# Design review: a minibinder for an RlpA-like protein

The target is the RlpA-like protein double-psi beta-barrel domain-containing protein from unclassified Chloroflexota.

Target sequence: MGQEAAPLAPAQAAARPAPPPPLDPPATSGVVLASWYGPGFYGNRTACGLTYTPEILGVAHRTLPCGTLVTLAFRGKSVTVPVIDRGPFIAGRSLDLSNATRLVLACTDLCTLSMRLGP

Starting minibinder: ESLESYRKKFQRAMNKYGNALAAGGELSSVLSKKEMKSILSTLENLDKYKKFFSENRQAEAKSVAEAIKAVL

The two are predicted to dock like this:
């Protein structure tokens, strides 16, 4: 059903209002904008099937496979962490940091940081 | 409904949306209309809990809700 129609998604725009454009593919390397998510969600399951805890190091990313390692650097601090969740679903933002990860990097607000795949 | 219960529903909705998006292709090929309406209903209830969600979470919810509405 959906597979048969996938390459022709734009073809149906004439029958109804055009859908808003999808979010751009998020960056997988280079200078990226990151936010972080706080303690209010501790105990909940991430999209990668992990429990979000005060100790968990990781990032949310829209498309990188769960468990993919990324290395982040911010103001002289560096950490390698896995993708543990999906998101953020906001244009122009590539990562959400776990609270533990943002503490390691000393990110307190939105942070412009460097990212690369792998350790 | 309690804040804790709502946060679990919110996280489950965002998980389902995020995994569908990561699967690639069109959203409607991965999520049924019933699932999309359920996610949308959960996200629209965020207004009742706005002060307990960061501005970033509120913006994400709006973005996802708009993307789902465009497909429905």
């Amino acid at each position: 059903m959906g597979q048969e129609a996938a390459p022709l998604a734009p073809a149906q725009a004439a029958a109804r209002p055009a859908p808003p454009p999808p979010l751009d593919p998020p960056a997988t390397s280079g200078v990226v904008l990151a936010s972080w998510y706080g303690p209010g969600f501790y105990g909940n399951r991430t999209a990668c099937g992990l429990t979000y805890t005060p100790e968990i190091l990781g990032v949310a990313h829209r498309t990188l496979p769960c468990g993919t390692l990324v290395t982040l650097a911010f103001r002289g601090k560096s950490v390698t962490v896995p993708v543990i969740d999906r998101g953020p679903f906001i244009a122009g933002r590539s990562l959400d940091l776990s609270n533990a990860t943002r503490l390691v990097l000393a990110c307190t607000d939105l942070c412009t940081l460097s990212m690369r795949l792998g350790p | 409904e309690s804040l804790e219960s709502y946060r679990k529903k919110f996280q489950r909705a965002m998980n389902k949306y995020g995994n569908a998006l990561a699967a690639g292709g069109e959203l409607s090929s991965v999520l049924s209309k019933k699932e999309m309406k359920s996610i949308l209903s959960t996200l629209e209830n965020l207004d009742k809990y706005k002060k307990f969600f960061s501005e970033n979470r509120q913006a994400e919810a709006k973005s996802v809700a708009e993307a789902i509405k465009a497909v429905l």

All structures and binding effects described here are computational predictions, not measurements.

## R7->S and G18->Q

For this binder, R7->S with G18->Q is predicted to hinder binding severely. In the starting design, which is the first baseline, R7 on helix 1 lies against target G40 and F41, while binder G18 grazes target R86 and F89. The mutant cannot be placed reliably on the target. Serine may give up useful packing, or glutamine may crowd a space that suits glycine, but the effects are not separated.

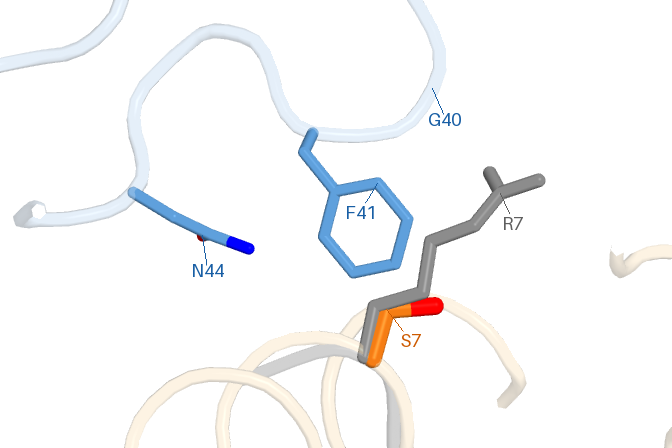
R7->S on the baseline pose, with the old side chain gray, the new one orange, and target G40, F41 and N44 blue. In every panel, a dashed line is a polar contact in that particular model; a bond that most other predictions lack is treated as absent in the text.

## E60->M and S63->M

With E60->M and S63->M applied, predicted binding is greatly reduced. Both original residues sit on helix 3 and hydrogen-bond to the backbone of target F89, and E60 also rests against target P88, F89 and I90. No dependable pose emerges, plausibly because methionine side chains cannot replace those polar bonds.

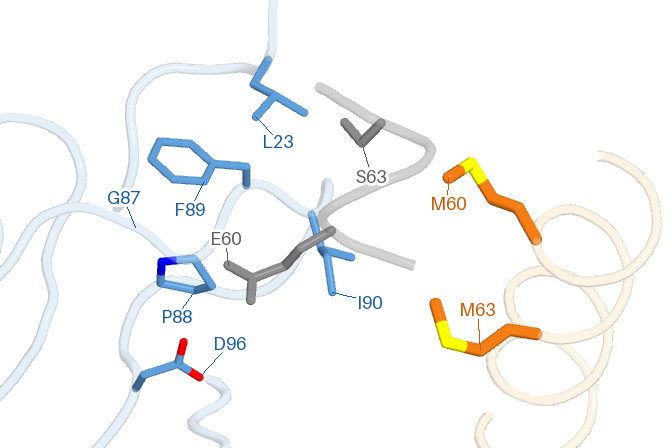
E60->M and S63->M on the baseline pose, near target P88, F89 and I90.

## E60->K

For E60->K, computed binding is far lower. Binder E60 lies near the like-charged target D96, so a positive charge looks attractive on paper, yet the mutant has no convincing placement. The hydrogen bond to target F89 may matter more than the repulsion, since a lysine side chain cannot accept a bond from a backbone NH.

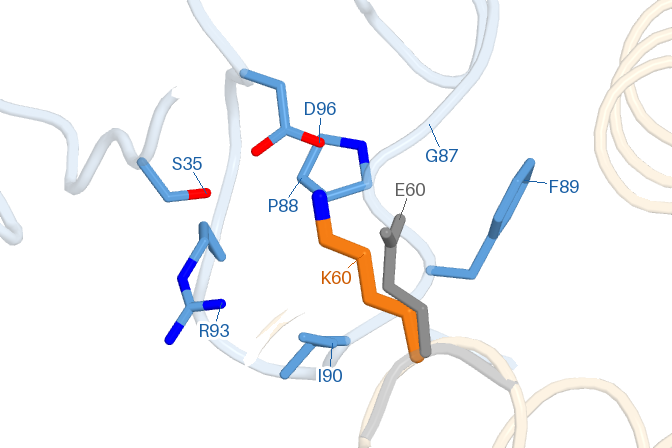
E60->K on the baseline pose, near target F89, R93 and D96.

## N19->D

The predicted consequence of N19->D is sharply weakened binding. N19 on helix 1 hydrogen-bonds to the backbone of target A47, and the mutant's pose is uncertain. Aspartate keeps the shape but adds a charge and lacks the amide NH2, which suggests that this site needs a neutral donor.

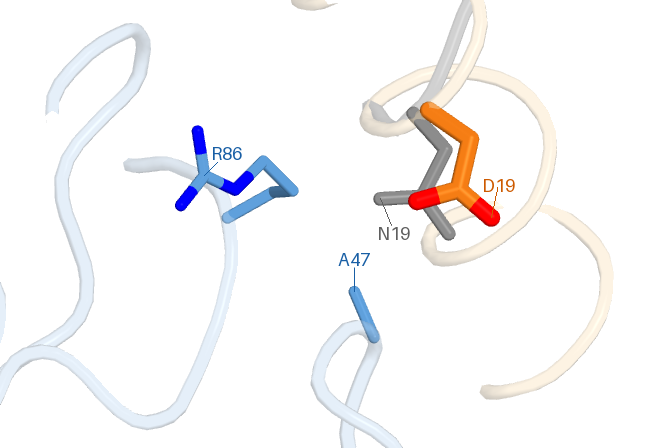
N19->D on the baseline pose, near target A47 and R86.

## S63->N

With S63->N, modelled binding improves relative to the baseline. Asparagine keeps the hydrogen bond from helix 3 to the backbone of target F89, and its longer reach may let the helix settle differently. Binder N56 gains contact with target I90 and binder R57 with target F41, while binder A70 leaves target P19. This mutant becomes the baseline.

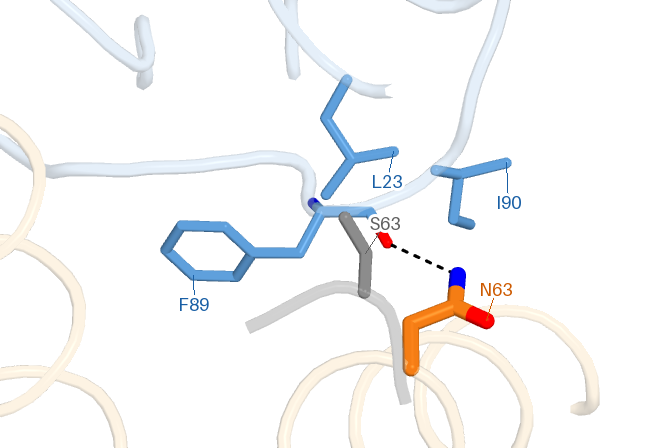
S63->N near target L23, F89 and I90.

## L21->Y and S54->K

Once L21->Y and S54->K are in the sequence, affinity is expected to be higher. On helix 1, L21 meets only target F89, whereas the larger tyrosine also reaches target R62 and T63. Binder loop residue S54 has no consistent partner, and lysine there just brushes target W36 and G38. Binder N56 exchanges its contacts with target I90 and R93 for a hydrogen bond to target S35, and binder R7 loses a bond to target G40.

The broader packing of the tyrosine ring is a plausible explanation, but neither substitution is tested alone. Both are carried forward.

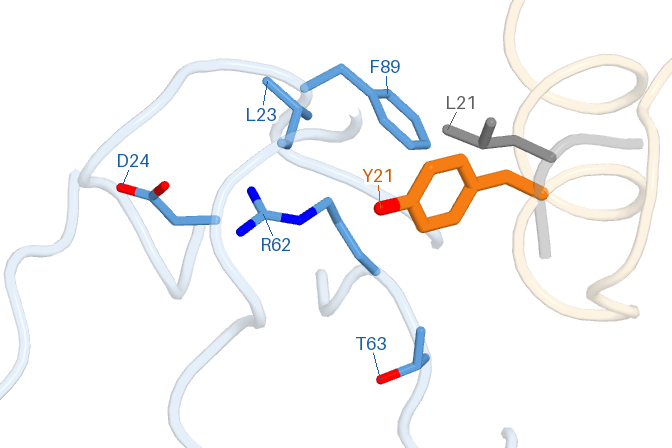
L21->Y near target R62, T63 and F89.

## N15->V and R57->L

For this binder, N15->V with R57->L strongly hinders predicted binding. Valine on helix 1 touches target T46 and A47 but gives up the asparagine's hydrogen bonds to the backbone of target R45 and A47. Leucine on helix 3 stays against target F41 but loses the arginine's salt bridge to target D96. Either polar loss could be responsible, and new bonds from binder Q11 and K54 to the target backbone do not compensate.

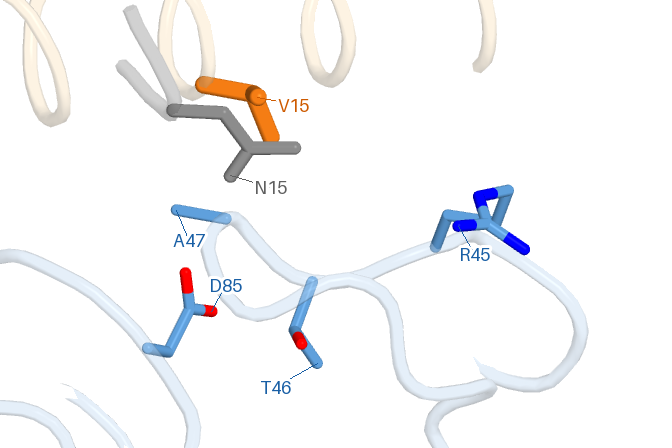
N15->V near target R45, T46 and A47.

## E60->K on the current baseline

With E60->K applied to the current baseline, expected binding is again greatly reduced. Binder E60 still bonds to the backbone of target F89, and lysine again leaves the pose unresolved. The intervening substitutions do not make the charge reversal tolerable.

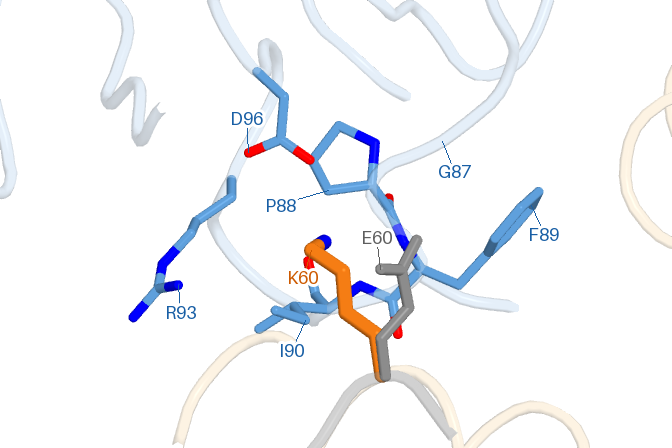
E60->K on the baseline pose, near target P88, F89 and D96.

## E60->D

For E60->D, predicted binding is higher. The shorter acid keeps the bond to the backbone of target F89 and stays near target D96, but sheds the glutamate's packing against target P88, F89 and I90. Binder K54 now rests on target W36, binder N56 bonds to that residue's backbone, and binder R57 reaches target Y37. A shorter link may draw this part of the binder closer while preserving the acceptor. D60 joins the baseline.

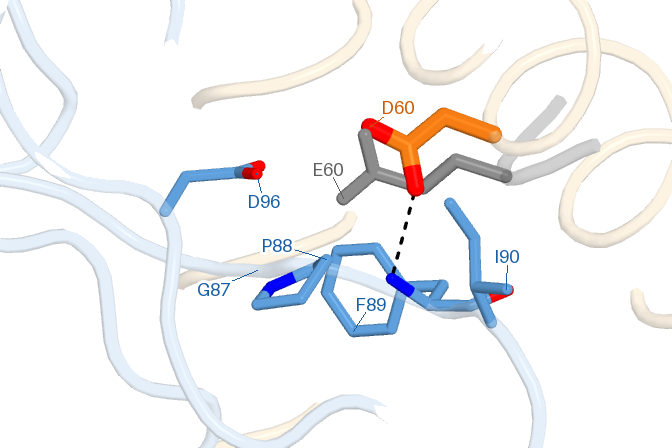
E60->D near target P88, F89, I90 and D96.

## D60->V

The computed consequence of D60->V is much weaker binding. The mutant has no trustworthy pose, and a valine side chain cannot reproduce the aspartate's bond to target F89. Together with the lysine and methionine mutants, this suggests that binder position 60 needs a good hydrogen-bond acceptor and that small size is not enough.

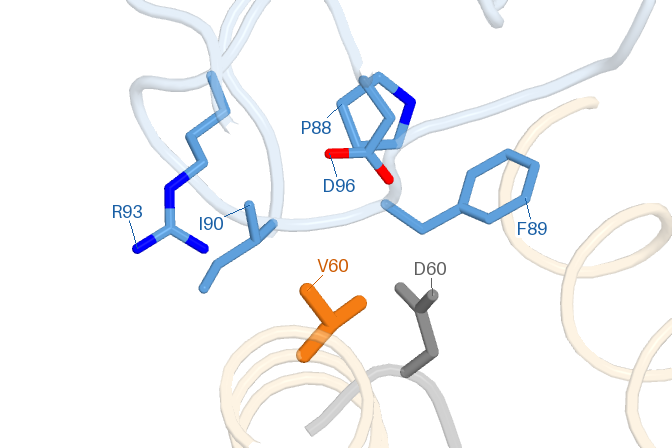
D60->V near target F89, I90 and D96.

## Y17->D and E55->L

With Y17->D and E55->L, predicted binding deteriorates steeply from the baseline. Y17 on helix 1 leans on target F89, and E55 on helix 3 forms a salt bridge with target R93. The mutant, which cannot be positioned with confidence, swaps a ring for a charge and a charge for a hydrocarbon. Either mismatch could explain the loss.

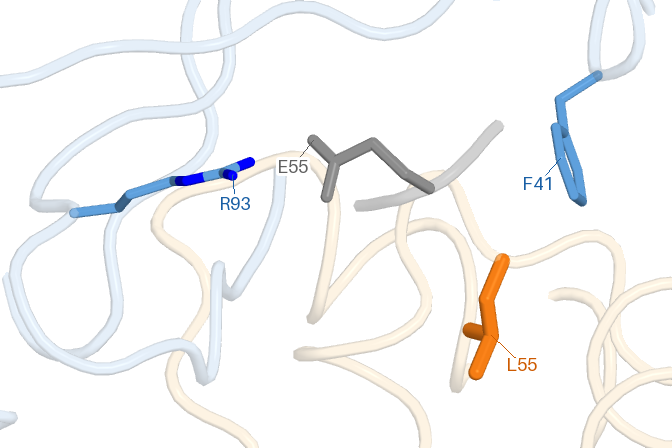
E55->L on the baseline pose, near target F41 and R93.

## R57->H

Once R57->H is in the sequence, affinity is expected to be about unchanged. Histidine lies against target Y37 and F41 just as arginine does. In this baseline, binder R57 no longer shows a salt bridge to target D96, which may be why its charge seems dispensable. The baseline keeps arginine.

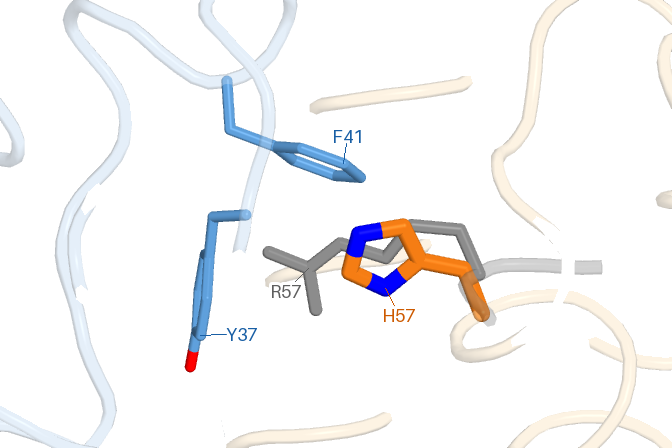
R57->H near target Y37 and F41.

## R57->F

For this binder, R57->F is predicted to hinder binding. Phenylalanine still meets target Y37 and F41, but binder K54 and N56 lose their contacts with target W36, and binder E55 loses its salt bridge to target R93. Since histidine is tolerated, the larger, nonpolar ring may be what unsettles these neighbours.

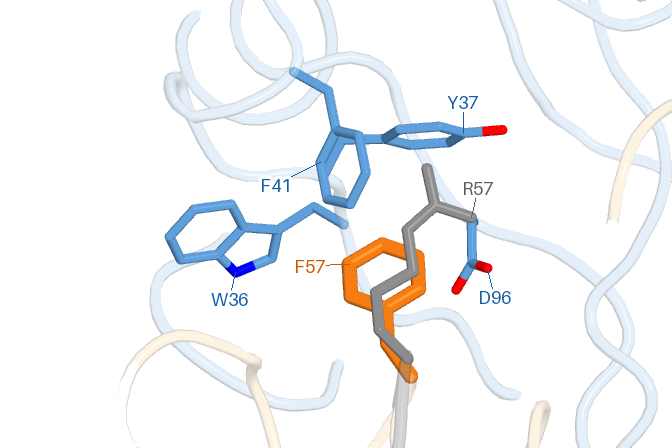
R57->F near target W36, Y37, F41 and D96.

## E26->Y

With E26->Y applied, modelled binding is heavily reduced. E26 sits in a binder loop and only skims target R16, yet the mutant has no reliable pose. A lost electrostatic attraction is possible, but the contacts do not explain so large an effect.

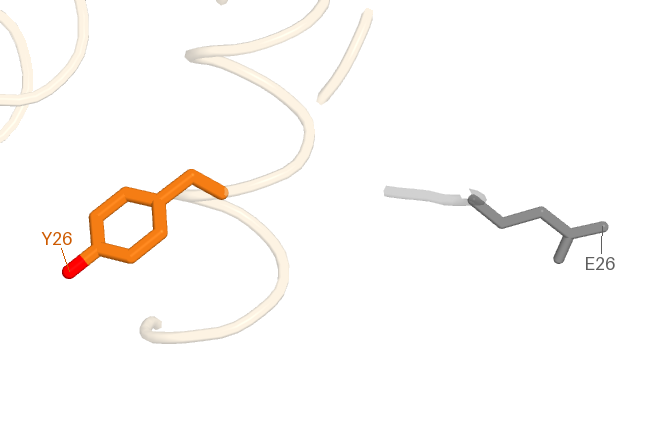
E26->Y on the baseline pose, with no target residue close enough to draw.

## F53->Y

For F53->Y, computed binding is lower. Binder loop residue F53 sits against target F41, whereas tyrosine holds no stable contact, perhaps because its hydroxyl fits poorly in a nonpolar spot. Binder R7 also slips off target F41 and binder E55 loses target R93, although binder D60 gains contact with target P88.

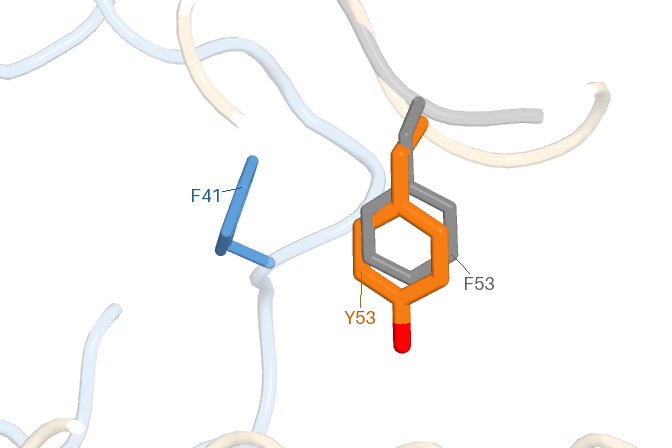
F53->Y near target F41.

## K54->Q

The predicted consequence of K54->Q is essentially preserved binding. Glutamine trades the lysine's packing against target W36 for hydrogen bonds to the backbone of target W36 and G38, and binder A70 gains contact with target P20. The exchange appears roughly even, and the baseline keeps lysine.

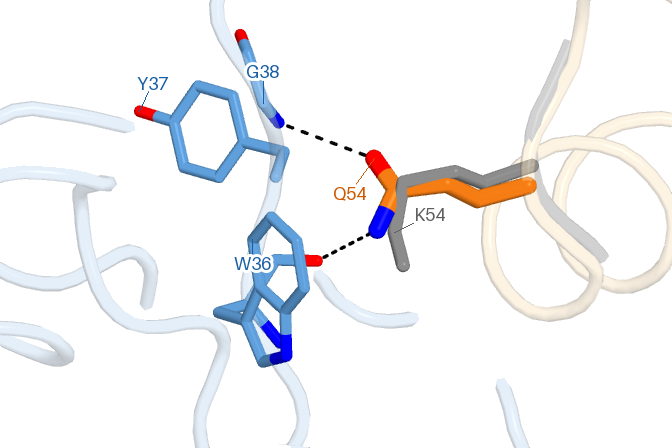
K54->Q near target W36, Y37 and G38.

## The resulting design

The best design carries L21->Y, S54->K, E60->D and S63->N. It is predicted to bind far better than the start, with a confidently modelled interface.

Final sequence: ESLESYRKKFQRAMNKYGNAYAAGGELSSVLSKKEMKSILSTLENLDKYKKFFKENRQADAKNVAEAIKAVL

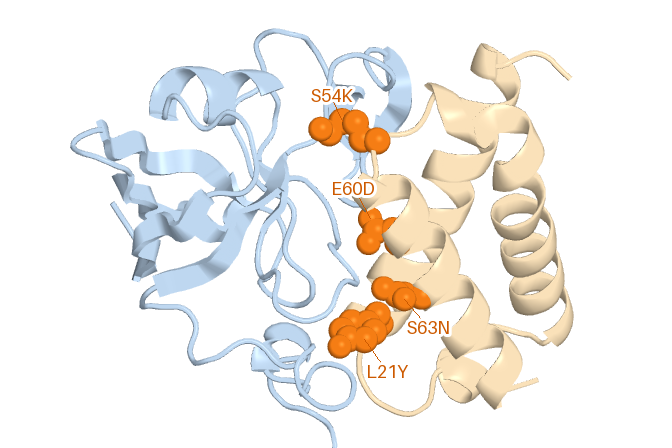
The whole final complex, with the target pale blue, the binder pale orange and the substituted side chains as orange spheres.

## What this target wants

The predictions favor a binder that surrounds the ring of target F89 and bonds to its backbone. Binder M14, Y17, Y21 and V64 supply the packing, with Y21 extending to target R62 and T63. The bonds come from binder positions 60 and 63, where aspartate is preferred to glutamate and asparagine to serine, respectively. The target backbone from R45 to A47 appears to suit neutral amides at binder positions 15 and 19, though only 19 is tested alone.

Target F41 anchors another patch, met by binder R7, F10, F53 and R57. The predictions favor phenylalanine over tyrosine at binder position 53, and arginine or histidine over phenylalanine at 57. Nearby, binder position 54 accepts lysine or glutamine against target W36, and binder E55 pairs with target R93.

The predictions argue against lysine or a hydrophobic residue at binder position 60, despite the neighbouring target D96, and against aspartate at 19 or tyrosine at 26. Overall, they favor adjusting side-chain length while keeping the hydrogen bonds to the target's backbone.